# Substitutions in a minibinder against an SCP2 domain

The binder covers a surface where helices of the target present nonpolar side chains beside a β-strand and its adjoining loops. The target is an SCP2 domain-containing protein from Eumetazoa, possibly a single domain of it, and the binder has 94 residues. Nothing here has been tested at the bench: all structures and changes in affinity are computed.

Target sequence: MSLQSDAVFQKIIDGLKDNEAKAKSVNGVFLYKITKGGKVAKEWTLDCKNAKAYEGPAQGVKVDTTLTVADEDMVDIALGKLNPQAAFMKGKLKIAGNIMLTQKLAPLLKTDAKL

Starting binder sequence: SRYYSKLDGADDVELNADNELYLVAYDPNTGEYEVYKFIPPLSPDHEYGVEDGERISFDDLSEDLRDAIREAARVLAEEEGGDENVIFIFLVEN

Here is the predicted structure of the unmutated complex.
């Protein structure tokens, strides 16, 4: 299934590859559940411990934090239009596991040059 | 008690019933705080949303907790470099 956030995750894949040390400093494994119409449409794993990301569930690593967010909202976060903590306050983001790690992840999700 | 916001070391903290989780919004222009305490016990399997938070008064918090929240807000406001609200998750490890 093709989603708008697919492009976001491709940029994250490329960014982790190009910024290995920054990615590893997060020291966490994140599972994104991307929803469409209220149902999980796709999953992505951000394995920051190994500086790689891929579609589907975690492979050979334990997930520290699971984030559930709609496709459109994930795009807004990546474009810097929606702060992840603000998304949580607006009910657009649900989090399981180590919530504190999400705050270390935010710089990696932005598409601006400061990544 | 230990306090965590965006600080190093937070990745090792267990989310369990002994720990408290807050969502804090700080307005650097007014100096005011908006605080939500998550009521369900912390659990690694629980999916938290904003509906899990109860609005509480900053002034009802202990002096130590208020001081820790003020310090976290000050540091994060400096990192953001602006006058916009600072919204952060704050963990108390007891």
């Amino acid at each position: 299934m093709s989603l708008q956030s697919d492009a976001v995750f491709q940029k994250i894949i490329d960014g982790l590859k190009d910024n290995e040390a920054k990615a590893k400093s997060v020291n966490g494994v994140f599972l994104y559940k991307i929803t469409k119409g209220g149902k999980v449409a796709k999953e992505w794993t951000l394995d920051c411990k190994n500086a790689k990301a891929y579609e589907g569930p975690a492979q050979g690593v334990k997930v520290d934090t699971t984030l559930t967010v709609a496709d459109e909202d994930m795009v807004d976060i990546a474009l810097g239009k929606l702060n992840p903590q603000a998304a949580f306050m607006k009910g657009k983001l649900k989090i399981a596991g180590n919530i504190m790690l999400t705050q270390k992840l935010a710089p990696l999700l932005k598409t601006d040059a400061k990544l | 008690s230990r306090y965590y916001s965006k600080l190093d070391g937070a990745d090792d903290v267990e989310l369990n019933a002994d720990n408290e989780l807050y969502l804090v919004a700080y307005d650097p222009n007014t100096g005011e705080y908006e605080v939500y305490k998550f009521i369900p016990p912390l659990s690694p399997d629980h999916e938290y949303g904003v509906e899990d938070g109860e609005r509480i008064s900053f002034d009802d918090l202990s002096e130590d907790l208020r001081d820790a929240i003020r310090e976290a807000a000050r540091v994060l406001a400096e990192e953001e470099g602006g006058d916009e609200n600072v919204i952060f998750i704050f963990l108390v490890e007891n």

Each candidate is made from and compared with the working design, the best sequence up to that point. Target residues are always marked as such, and all others belong to the binder.

## 1. S5A

S5A leaves predicted affinity about the same. Loop residue S5 hydrogen-bonds through its backbone to target Q103, which alanine only grazes. New packing of L7 against target M100 and L101 may compensate. Serine stays.

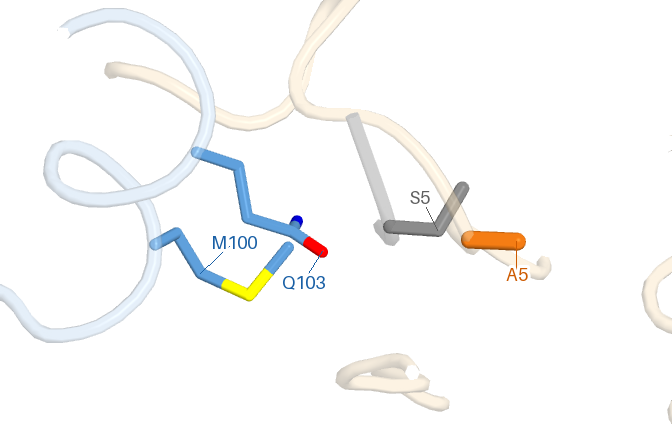
S5A near target M100 and Q103, with the old side chain in gray, the new one in orange and target residues in blue. In every panel, a dashed line is a polar contact in that particular model; the text goes by what most predictions agree on, which may be fewer bonds.

## 2. D11Q, Y36W, P44N and H46W

With D11Q, Y36W, P44N and H46W together, predicted affinity falls sharply. Beforehand, loop residue D11 hydrogen-bonds to target N27, strand residue Y36 rests on target M89, and P44 and H46 skim target A96 and G97. The candidate cannot be placed reliably on the target, so the cause is unresolved, and it is discarded.

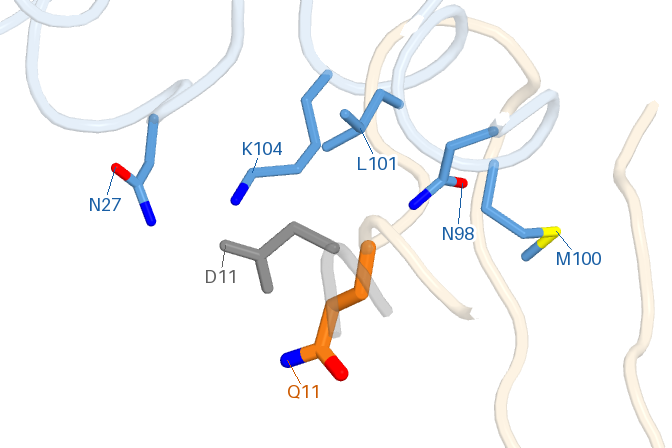
D11Q overlaid on the working design's pose, near target N27, N98, M100, L101 and K104.

## 3. F38Y

F38Y makes little difference to predicted affinity. Either ring at this strand position lies against target F88, suggesting that the added hydroxyl is tolerated but contributes little. Y48 loses its contact with target I99 at no evident cost. Phenylalanine is retained.

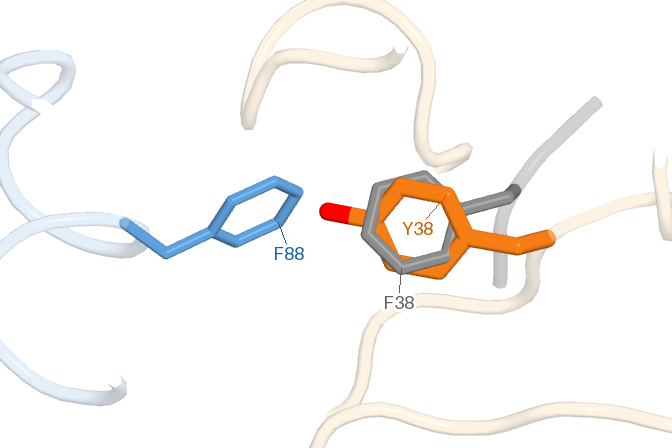
F38Y beside target F88.

## 4. P44E

After P44E, predicted affinity holds steady. Where proline only brushes the surface, glutamate forms a salt bridge with target K62 and a main-chain hydrogen bond with target G97, while Y48 leaves target I99. An exposed ion pair may gain little because water competes for both charges. The substitution is not kept.

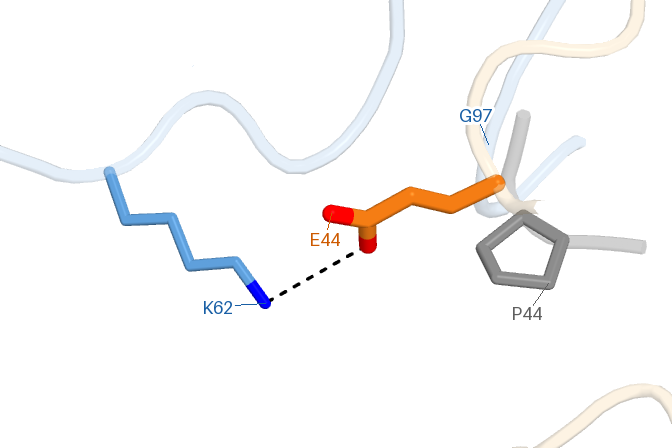
P44E with target K62 and G97.

## 5. G53L

G53L raises predicted affinity. Glycine at this strand position makes no stable contact, whereas leucine reaches target F88 and M89. Covering these nonpolar helical residues probably outweighs the lost contact between I87 and target M89. This candidate becomes the working design.

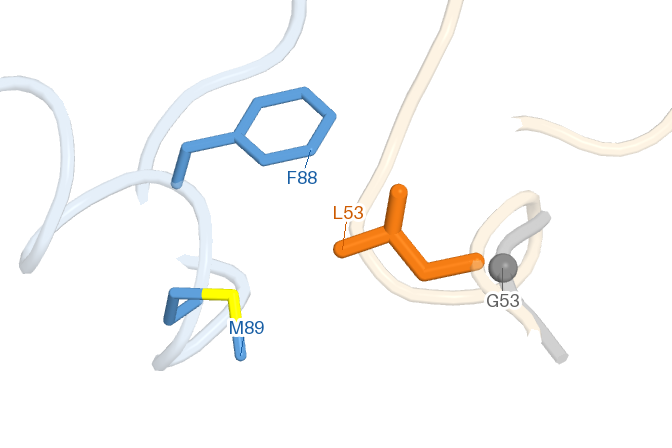
G53L beside target F88 and M89.

## 6. Y48D

Y48D brings a steep fall in predicted affinity. Loop residue Y48 lies against target F88 and I99 and pairs its backbone with that of target I95. Aspartate yields no dependable model of the complex, plausibly because a short, charged side chain is costly to bury among nonpolar groups. Tyrosine stays.

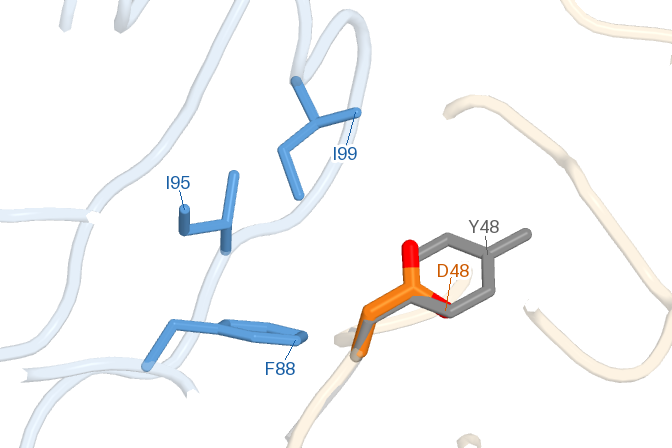
Y48D with target F88, I95 and I99.

## 7. A10I

Predicted affinity is essentially unchanged by A10I. Both side chains reach target M100 from a loop, but the backbone hydrogen bond to target N98 disappears with isoleucine. The extra bulk finds no new partner, and alanine remains.

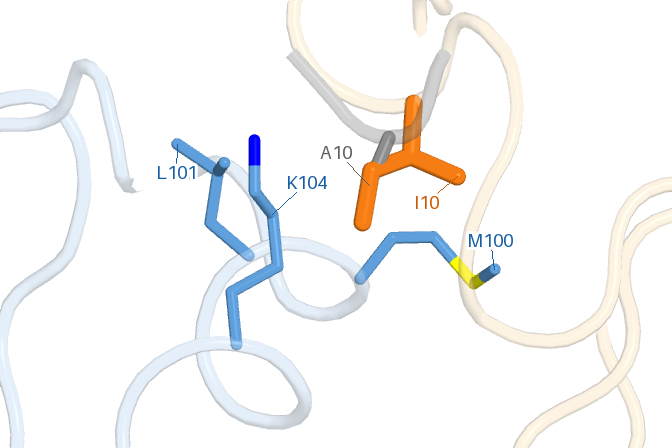
A10I near target M100, L101 and K104.

## 8. Y48L and V50Y

When Y48L and V50Y are combined, predicted affinity falls. L48 keeps the backbone bond to target I95 and the contact with target F88, but not that with target I99. Y50 retains target M89 and loses target G91, and L53 parts from target M89. Either the ring removed at 48 or the ring added at 50 could disturb the fit. Neither is adopted.

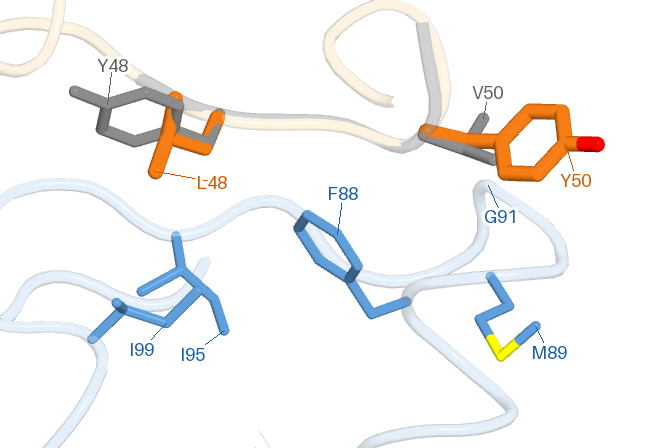
Y48L and V50Y with target F88, M89, G91, I95 and I99.

## 9. L7K, L23E, L53D and F88N

The binder substitutions L7K, L23E, L53D and F88N greatly lower predicted affinity. In the working design, L7 meets target Q103 and K104, L23 and L53 cover target F88 and M89, and the binder's own F88 grazes target Q103. No reliable arrangement emerges for the candidate, which is dropped. Two carboxylates facing a nonpolar patch are a likely cause, although no substitution is isolated.

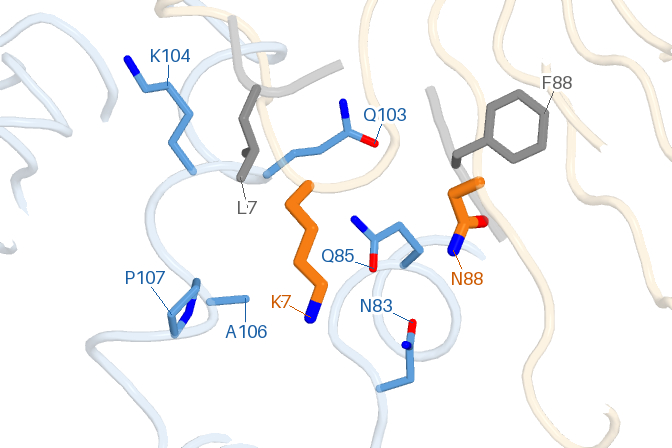
L7K and F88N overlaid on the working design's pose, near target residues including Q85, Q103 and K104.

## 10. E47M and Y48K

With E47M and Y48K, predicted affinity falls. Methionine gives up the hydrogen bond from E47 to target T68, keeps target K94 and adds target T66, I95 and A96. Lysine preserves the partners of Y48 but brings a charge near nonpolar groups, which may be unfavorable. D11 also loses target N27, and L53 loses target M89. These effects cannot be separated, and the pair is set aside.

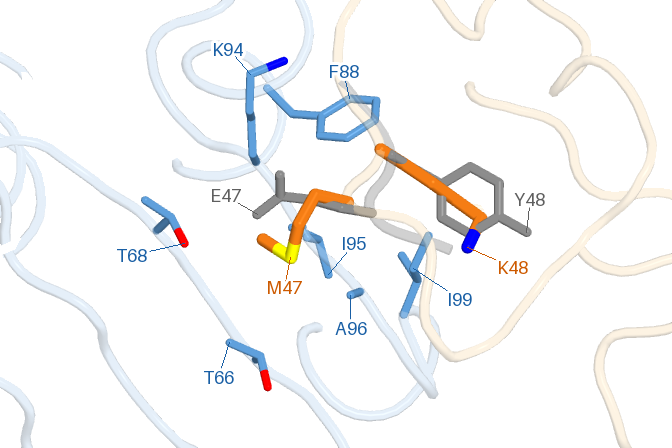
E47M and Y48K with target T66, T68, F88, K94, I95, A96 and I99.

## 11. S5T

S5T has no appreciable effect on predicted affinity. Serine and threonine alike only skim target M100 and Q103 here, and a new contact between L15 and target I99 brings no evident benefit. The working design stands.

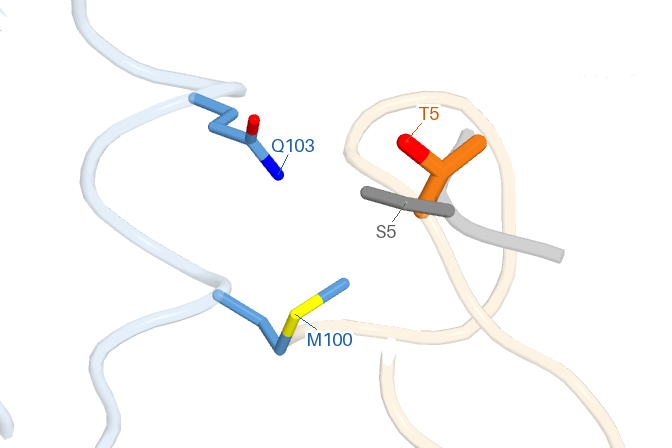
S5T near target M100 and Q103.

## 12. Y48F

Predicted affinity stays level with Y48F. Phenylalanine loses target I99 but maintains the packing against target F88 and the backbone bond to target I95. The hydroxyl therefore appears dispensable when the ring remains. Y48 is carried forward.

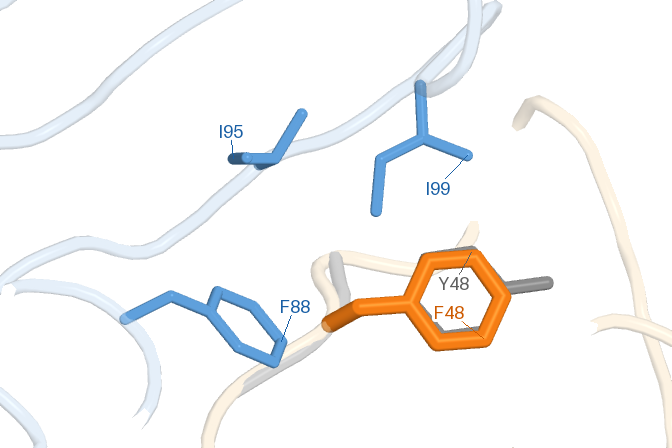
Y48F with target F88, I95 and I99.

## 13. L7A

L7A scarcely moves predicted affinity. Leucine contacts target Q103 and K104, whereas alanine sits against target M100, L101 and K104, and D11 loses its bond to target N27. The loop seems to accommodate either side chain, and leucine stays.

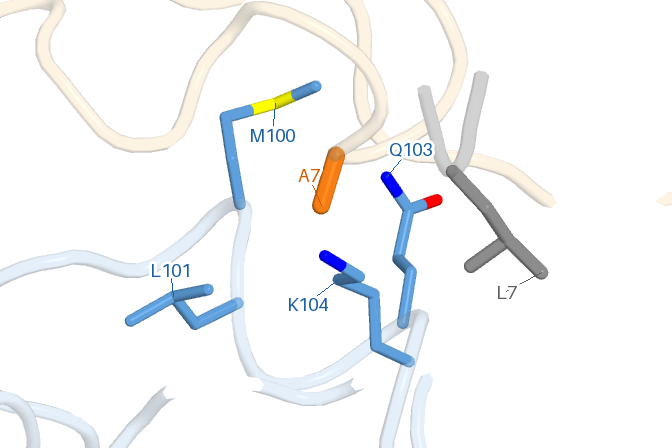
L7A near target M100, L101, Q103 and K104.

## 14. H46S, G49W, V50H and I89H

Combining H46S, G49W, V50H and I89H causes a large fall in predicted affinity. H46 and G49 originally make only glancing contacts, while V50 meets target M89 and G91 and I89 meets target M100 and Q103. The candidate has no trustworthy docked structure and is rejected. Crowding by tryptophan or polar histidines at nonpolar contacts could each contribute.

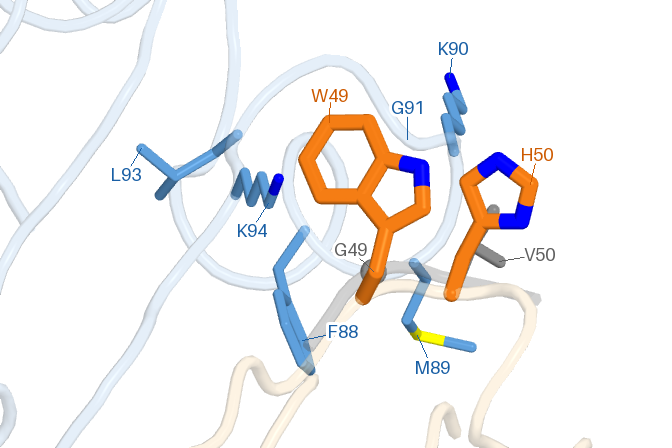
G49W and V50H with target F88, M89, K90, G91, L93 and K94.

## 15. S5V and I89F

With S5V and I89F, predicted affinity rises. At strand position 89, phenylalanine trades target M100 for target Q85, F88, I95 and I99, keeping both the packing and the backbone hydrogen bond with target Q103. V5 gains its own backbone bond to that glutamine.

Elsewhere, L15 gains target N98 and E47 gains target A96, while L7 and D11 lose target K104 and P44 loses a backbone bond to target G97. The ring's wider reach is a plausible explanation, although the substitutions are not tried separately. Both enter the working design.

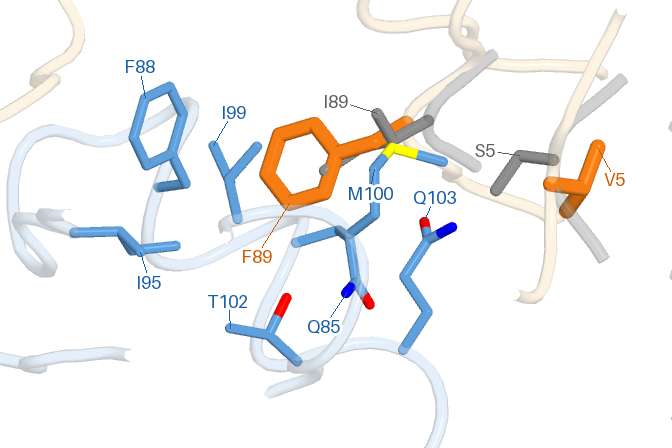
S5V and I89F with target Q85, F88, I95, I99, M100, T102 and Q103.

## 16. F89P

F89P lowers predicted affinity. Proline touches target Q85, M100 and Q103 but loses target F88, I95 and I99, along with the backbone hydrogen bond. Its small ring and missing amide hydrogen probably suit this strand poorly. Renewed contacts of Y48 with target I99 and L53 with target M89 do not make up the difference, so F89 stays.

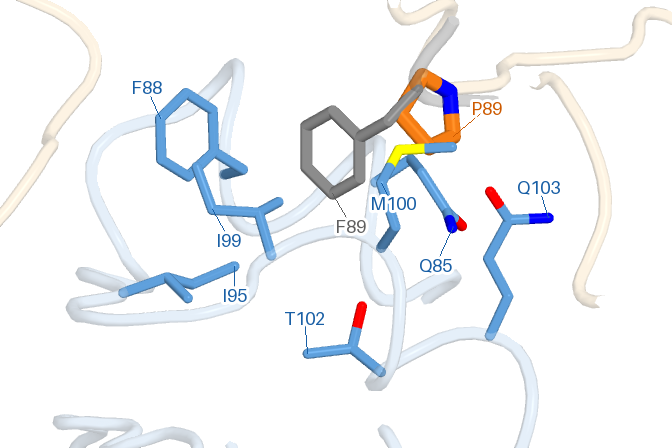
F89P with target Q85, F88, I95, I99, M100, T102 and Q103.

## 17. V5S, L15F, H46Y and V50I

Together, V5S, L15F, H46Y and V50I raise predicted affinity. S5 keeps the backbone bond to target Q103, F15 relinquishes target N98 and I99, Y46 remains peripheral, and I50 holds target M89 but loses target G91. These direct contacts do not explain the rise. It may reflect packing gained elsewhere: L21 on target M100, A25 on target M89 and Y48 on target I99. All four substitutions are kept.

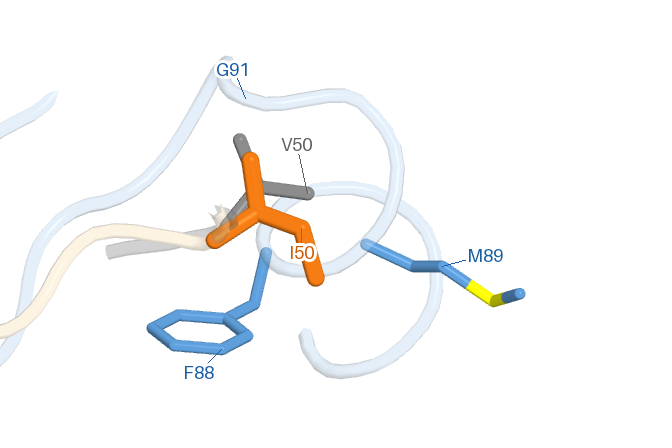
V50I beside target F88, M89 and G91.

## The final design and what the target favors

Candidate 17 is the best of the series, with a confidently modelled interface and predicted affinity far above that of the start. It differs from the start by L15F, H46Y, V50I, G53L and I89F.

Final binder sequence: SRYYSKLDGADDVEFNADNELYLVAYDPNTGEYEVYKFIPPLSPDYEYGIEDLERISFDDLSEDLRDAIREAARVLAEEEGGDENVIFFFLVEN

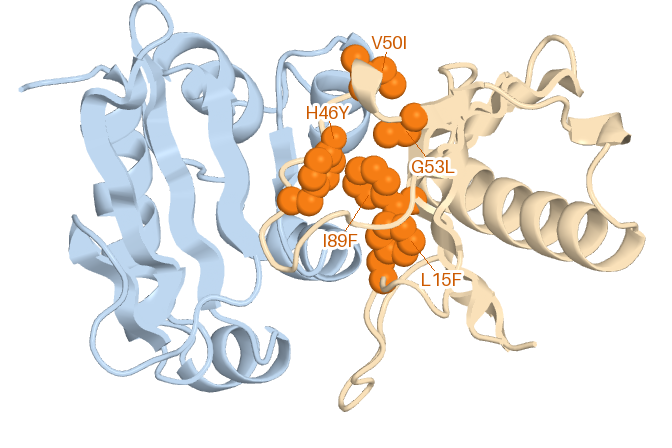
The final complex, with the target in pale blue, the binder in pale orange and side chains that differ from the start as orange spheres.

The predictions favor broad nonpolar coverage of target F88, M89, I99 and M100. This means leucine rather than glycine at binder position 53, an aromatic ring at 48 and, most likely, phenylalanine at 89, supported by L21, L23, A25, Y36, F38, I50, I87 and L91. Polar contacts border this patch: the backbones of Y48 and F89 bond to target I95 and Q103, respectively, E47 bonds to target T68, and E51 pairs with target K94.

The single substitutions tried at 5, 7, 10, 38 and 44 offer no clear predicted gain. The predictions argue against aspartate at 48 and proline at 89. With less certainty, since the evidence comes from combined substitutions, they also disfavor charged or polar side chains at 23, 50, 53 and 89, lysine at 48 and a bulky residue in place of G49.